A minibinder and its variants against a Bacillus YokE-like PH domain-containing protein

The target, a YokE-like PH domain-containing protein from Bacillus: MQNILDQAKTILSSDEKVLDFLHGSLDVFEFRHPVRPGVLIATNKRLFFYGPDLVGDPWVNEYFYENISKLKEKKNLFGVPSILFWNKNERVGIKNIQSKNLSEFIQIIRDKITND

The starting design, a minibinder of 66 residues: DELIYRTRRFIRGMRRVRRYRRENAGDENAQELGRFDALQYTLSFMHFLALYALGLSEEEEALLFQ

The site centred on the target strands carrying His23 to Ser25, Pro37 and Gly38. The binder's second helix lay across them, running from target Met1, Ile4 and Leu54 at one end to Asn76 and Phe78 at the other. Its first helix met the target loop around Arg32, and its third reached target Leu77 and Lys95.

All structures and binding effects described here are plausible predictions, computed and not measured. Each variant was made from the parent sequence, meaning the best design up to that point, and compared with it.

The first variant carried F65L in the third helix, and predicted affinity fell sharply. Binder Phe65 had rested against target Leu77, and with leucine in its place the binder could not be positioned reliably. Leucine is also hydrophobic, so the ring's size or flat face may have mattered.

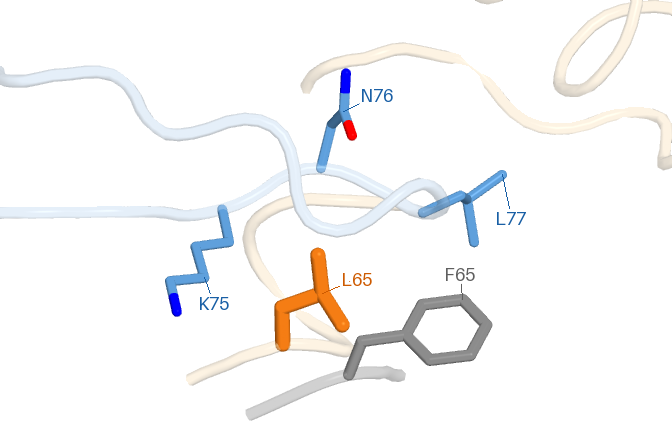
F65L laid onto the parent's pose, with the old side chain in gray, the new one in orange and target Lys75, Asn76 and Leu77 in blue. The close-ups each come from a single predicted structure, whose polar contacts are dashed; the text counts only contacts that most of the models share.

With E32L, Y41Q and L51F, all in the second helix, the design ranked lower. The binder sat differently: position 32 moved from target Met1 to Gln98, position 41 moved from target Pro37 to Val35, and position 51 lost its faint contact with target Leu77. No single edit could be blamed.

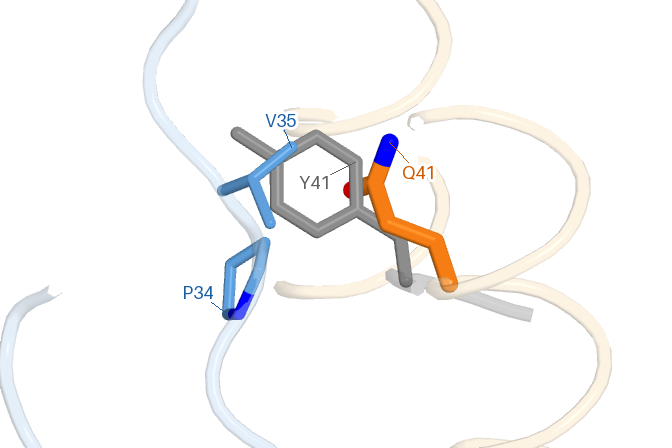
Y41Q beside target Pro34 and Val35, with the old binder laid onto the new pose.

L43F, midway along the second helix, made the modelled interaction much weaker. Binder Leu43 had packed against target Asn96, and the variant had no dependable pose. An aromatic ring may have been harder to accommodate against that loop.

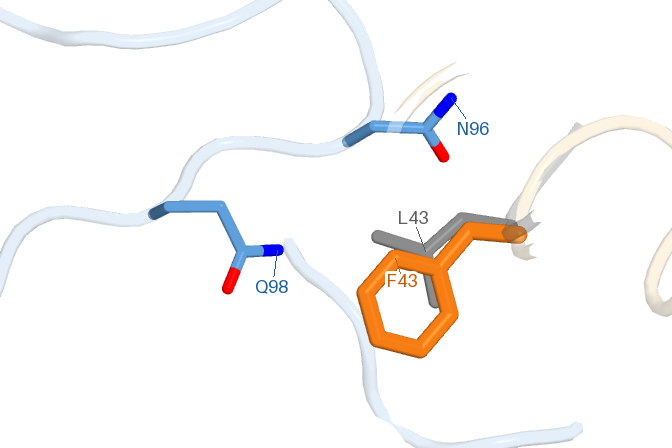
L43F laid onto the parent's pose, near target Asn96 and Gln98.

Y20N, F36L and F65M changed one residue in each helix, and predicted affinity decreased steeply. In the parent sequence, Tyr20 had touched target Leu54, Phe65 had touched target Leu77, and Phe36 had covered target Met1, Ile4, His23, Gly24, Pro37 and Gly38. No convincing complex formed with all these rings removed, though their separate contributions could not be told apart.

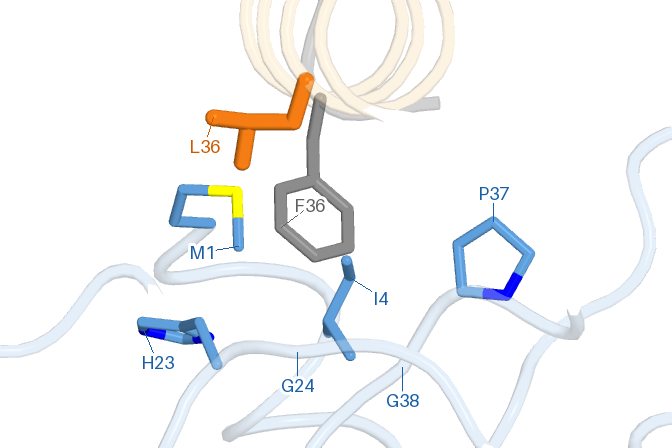
F36L laid onto the parent's pose, among target Met1, Ile4, His23, Gly24, Pro37 and Gly38.

A variant combining Y5N and R9K in the first helix with L43F ranked lower. Binder Asn5 lost the tyrosine's contact with target Arg32, whereas Lys9, replacing an arginine that only grazed target Pro34, packed against target Arg32 and His33 and hydrogen-bonded to the Phe31 backbone. Binder Glu2 lost its salt bridge to target Arg32, and binder Arg16 gained one to target Asp53. Here binder Phe43 lay against target Asn96 and Gln98, and the setback was smaller than with L43F alone, so the ring's cost seemed to depend on context.

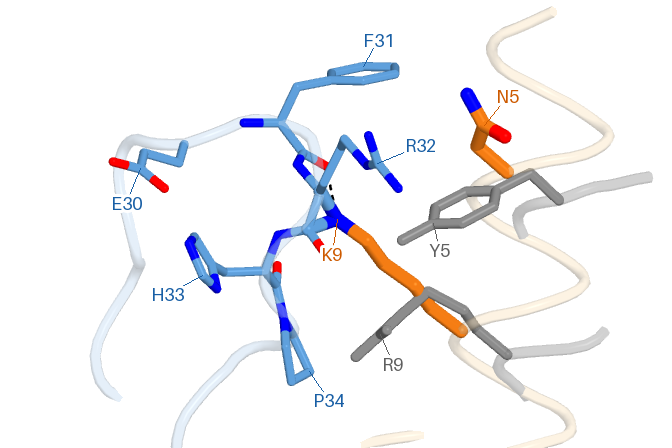
R9K and Y5N beside target residues Glu30 to Pro34.

E32L on its own brought a large fall in predicted affinity. Binder Glu32 had lain against target Met1, and with leucine the binder's placement became uncertain. A polar side chain may suit this spot by the target's amino terminus, although the contacts did not explain why the edit cost less alongside Y41Q and L51F.

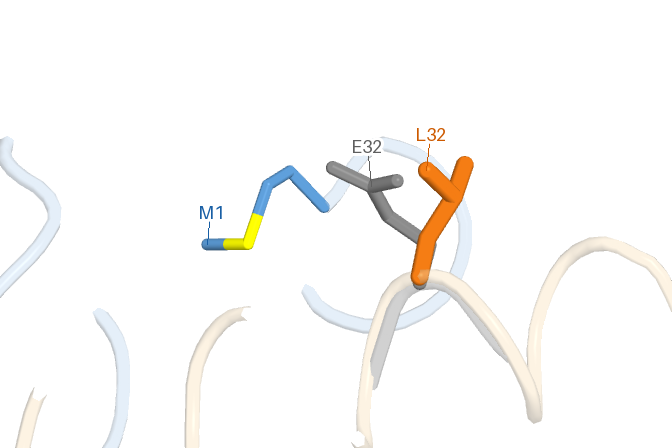
E32L laid onto the parent's pose, next to target Met1.

S44D, in the second helix, ranked far lower. The small binder Ser44 had fitted against target Val35, and no reliable pose emerged with aspartate. A carboxylate is costly to strip of water, and a valine neighbour would probably have offered nothing in return.

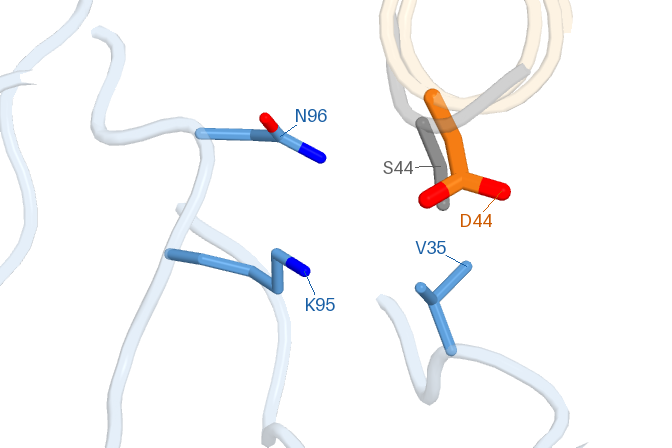
S44D laid onto the parent's pose, with target Val35, Lys95 and Asn96.

With E61V in the third helix, the modelled interaction got much weaker. Binder Glu61 had packed along target Asn76 and Leu77 and hydrogen-bonded to the Leu77 backbone. Valine's side chain is shorter and cannot make that bond, which may be why the variant found no well-defined position.

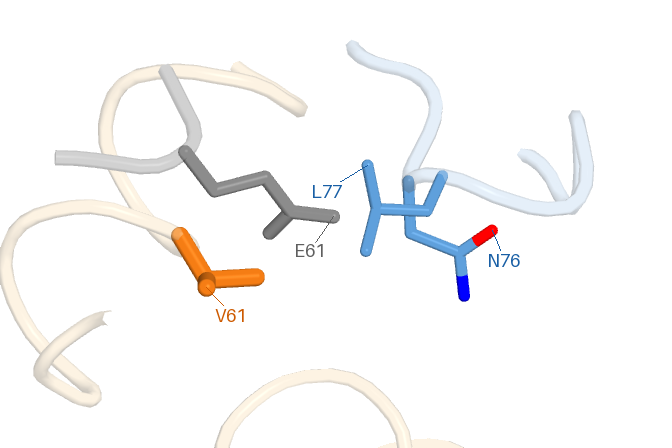
E61V laid onto the parent's pose, beside target Asn76 and Leu77.

L33I, early in the second helix, decreased predicted affinity greatly. Binder Leu33 had bridged target Ile4 and Leu54, and its isomer gave no trustworthy complex. Isoleucine branches closer to the backbone, so shape was a likelier cause than hydrophobicity.

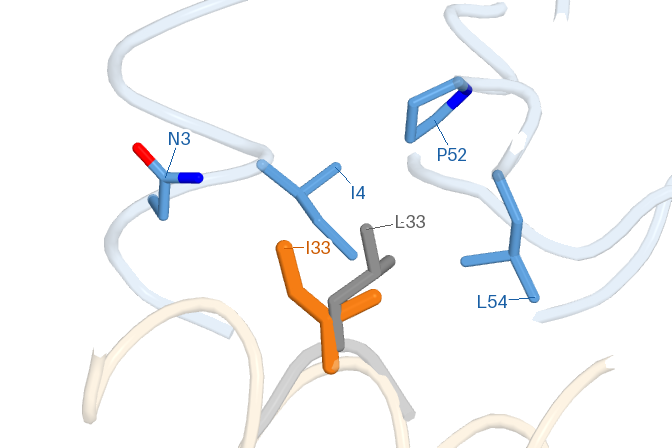
L33I laid onto the parent's pose, among target Asn3, Ile4, Pro52 and Leu54.

Y5F and R9L in the first helix came with A62D in the third, and predicted affinity rose sharply. Binder Leu9 packed against target Pro34, which the arginine had only brushed, giving the proline ring a nonpolar partner. Binder Asp62 formed a salt bridge with target Lys74, where alanine had made no lasting contact. Binder Phe5 did not hold the tyrosine's contact with target Arg32 in this model, while binder Ser44 gained a hydrogen bond to target Asn96. Both the packing and the charge pair could have helped, but no edit was tested alone. All three were carried forward in the new parent sequence.

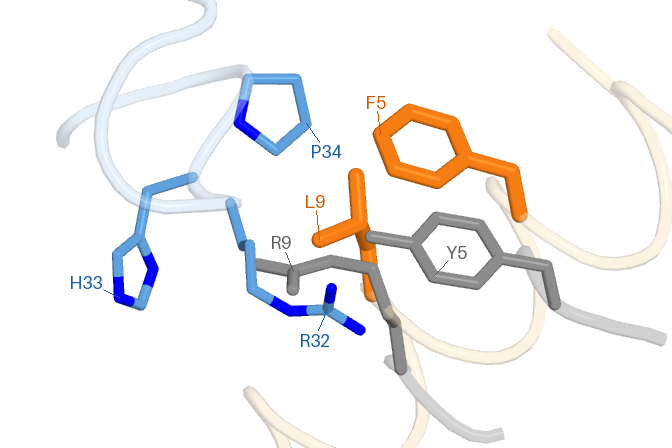
R9L and Y5F beside target Arg32, His33 and Pro34.

On that background, L33A, Q40I and S44L in the second helix ranked far lower. Binder Gln40 had packed on target Gly24 and Pro37 and hydrogen-bonded to target Ser25 and the backbones of Ser25 and Asn96, bonds that an isoleucine side chain cannot supply. Binder Ala33 also offered less reach toward target Ile4 and Leu54, and Leu44 lacked the hydroxyl that had bonded to target Asn96. Any of these could have left the pose as uncertain as it was.

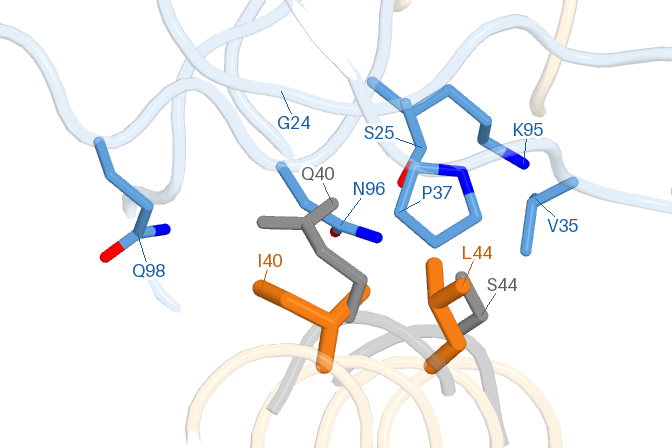
Q40I and S44L laid onto the parent's pose, near target Gly24, Ser25, Val35, Pro37 and Asn96.

Q40Y alone made the modelled interaction far weaker. The binder no longer settled convincingly on the site. Tyrosine can hydrogen-bond, but its bulky, rigid ring probably could not reproduce the way the glutamine amide, both donor and acceptor, linked target Ser25 and Asn96.

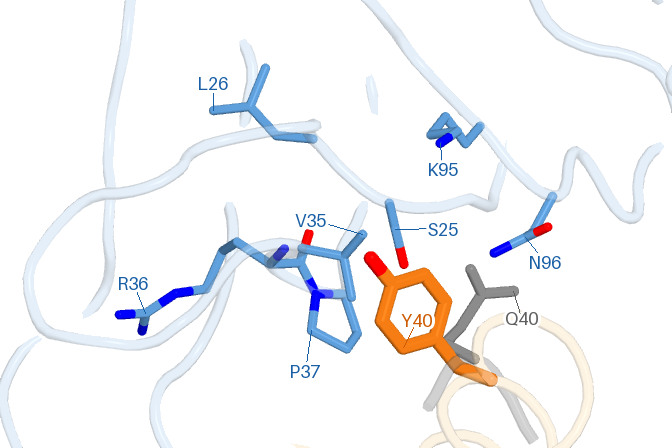
Q40Y laid onto the parent's pose, with target Ser25, Val35, Pro37 and Asn96 among its neighbours.

Predicted affinity fell a long way with E32D, L39V and S44M in the second helix. The shorter binder Asp32 lost the glutamate's hydrogen bond to the target Met1 backbone, and Val39 scarcely reached target Gln98, against which leucine had packed. Binder Met44 kept contact with target Val35 and added Lys95, but gave up the hydrogen bond to target Asn96. The loss may have been spread across these edits.

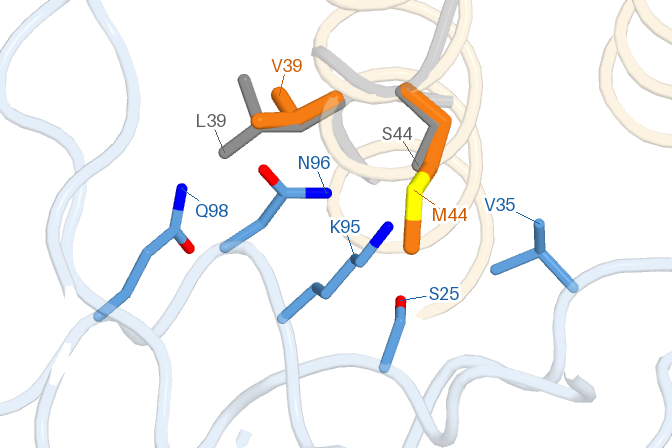
S44M and L39V near target Ser25, Val35, Lys95, Asn96 and Gln98.

E32D, F36E and A50R, spaced along the same helix, ranked much lower. There was no credible pose to inspect. Glutamate put a charge where binder Phe36 had covered a largely nonpolar patch including target Met1 and Pro37, and arginine put another where binder Ala50 had tucked against target Leu77 and Phe78. Either mismatch was a plausible cause, as was the shortening of binder Glu32.

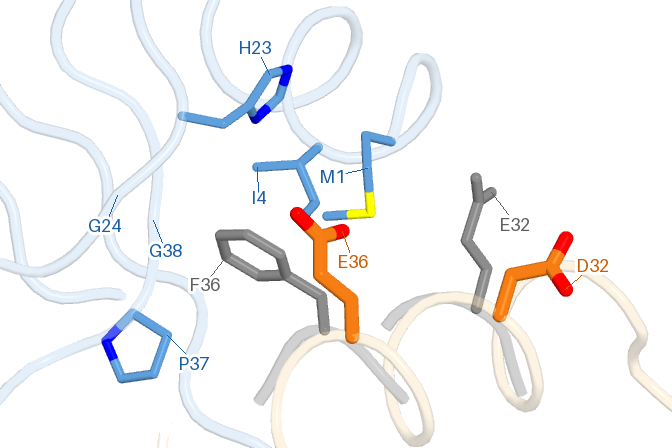
F36E and E32D laid onto the parent's pose, by target Met1, Ile4, His23, Gly24, Pro37 and Gly38.

With L33F, D37F and H47L in the second helix, predicted affinity decreased. Each position kept its old partners and found more: binder Phe33 added target Pro52, Phe37 added target Pro52 and Leu54, and Leu47 added target Leu77 and Phe78. Binder Phe36 also picked up target Ile4, while binder Ala50 lost target Leu77. Broader hydrophobic contact was therefore not enough, and the contacts did not clearly explain the decline.

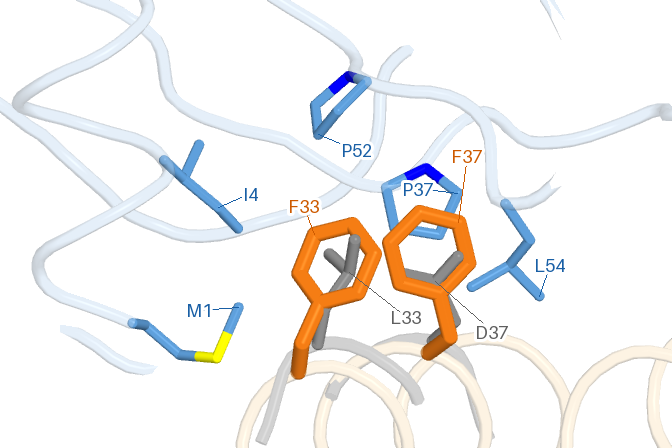
L33F and D37F among target Met1, Ile4, Pro37, Pro52 and Leu54.

H47M, late in the second helix, weakened the modelled interaction greatly. Binder His47 had lain against target Asn76, but the variant adopted another pose in which methionine had no consistent partner. The compact, polar ring may have suited the asparagine better than a nonpolar chain did.

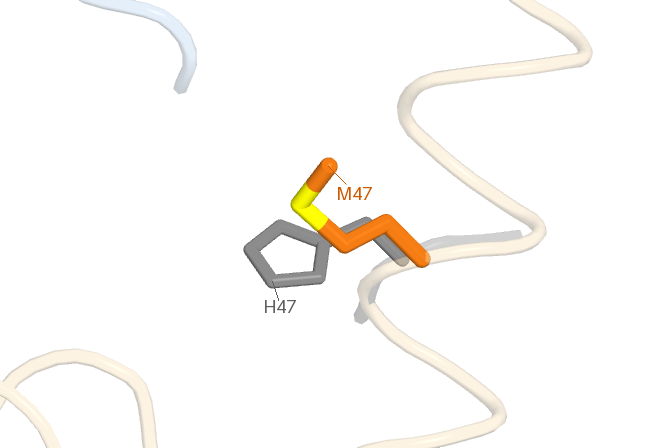
H47M with the old binder laid onto the new pose and no target residue near enough to draw.

D37L, in the second helix, increased predicted affinity. Binder Asp37 had touched target Pro37, and leucine kept that contact while reaching target Leu54. Nearby, binder Phe36 gained target Ile4, and binder Glu32 stopped packing on target Met1. Replacing a charge between proline and leucine with an aliphatic side chain probably matched the surface better. The earlier phenylalanine here had come with other edits, so it offered no clean comparison. D37L joined the parent sequence.

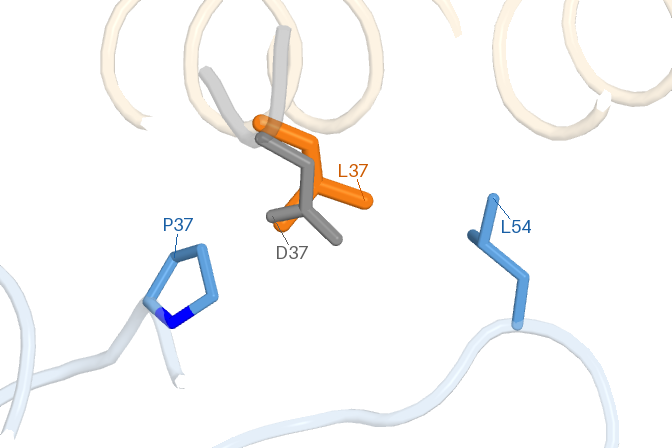
D37L beside target Pro37 and Leu54.

The neighbouring edit F36I left predicted affinity about unchanged. Binder Phe36 had packed on target Met1, Ile4, His23, Pro37 and Gly38, whereas isoleucine only skimmed Ile4 and His23. Binder Asn29 gained contacts with target Met1 and Gln2, including a hydrogen bond to the Met1 backbone, which may have compensated. The ring appeared dispensable on this background, but the edit was not kept.

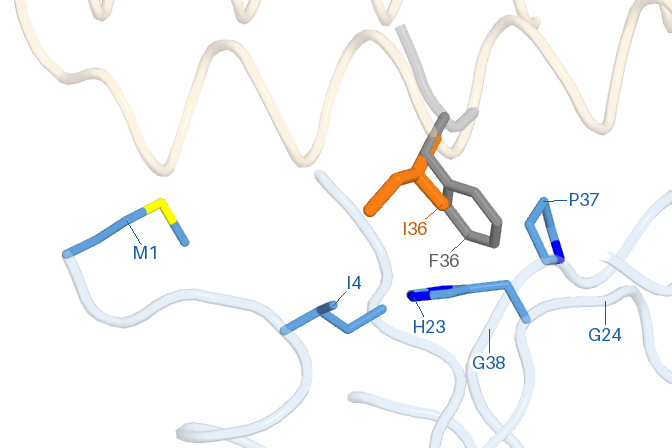
F36I among target Met1, Ile4, His23, Gly24, Pro37 and Gly38.

L39I, a turn further along, ranked about level with the parent sequence. Isoleucine made only glancing contact with target Gln98, where leucine had packed, while binder Gln40 gained a hydrogen bond to that same residue. The changes may have offset each other, and Leu39 stayed.

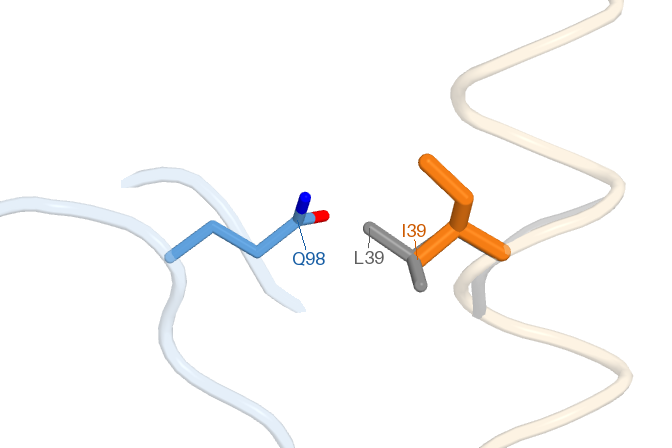
L39I next to target Gln98.

The best design overall carried Y5F, R9L, D37L and A62D, and ranked far higher than the start. Its interface was predicted with confidence, and in this final model binder Phe5 did rest against target Arg32, while binder Arg6 hydrogen-bonded to the target His33 backbone.

The final sequence: DELIFRTRLFIRGMRRVRRYRRENAGDENAQELGRFLALQYTLSFMHFLALYALGLSEEEEDLLFQ

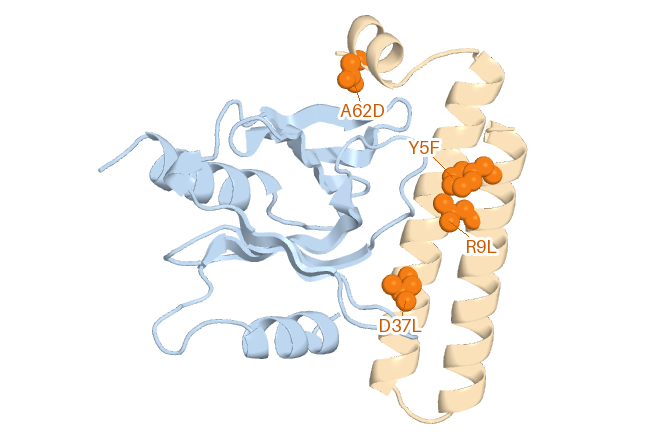
The whole final complex, with the target in pale blue, the binder in pale orange and the side chains that differ from the start as orange spheres.

Taken together, the predictions favored a second helix with a polar centre and well-fitted nonpolar residues around it. That meant binder Gln40 bonding to target Ser25 and Asn96, a small, uncharged Ser44 against target Val35, and leucines at binder positions 33 and 37 over target Ile4, Pro37 and Leu54. Single edits also supported keeping binder Glu32, Leu43 and His47. There was some latitude at binder position 36, which accepted phenylalanine or isoleucine, and at 39, which accepted leucine or isoleucine.

On the flanks, the predictions favored binder Glu61 and Phe65 against target Leu77. They also favored binder Leu9 on target Pro34 and binder Asp62 opposite target Lys74, though only as a set with Phe5. They argued against charge at binder position 44, aromatic bulk at 40 or 43, branching near the backbone at 33, and nonpolar replacements for binder Glu32, His47 or Glu61. Added hydrophobicity was best placed where a charged binder residue had faced a nonpolar part of the target.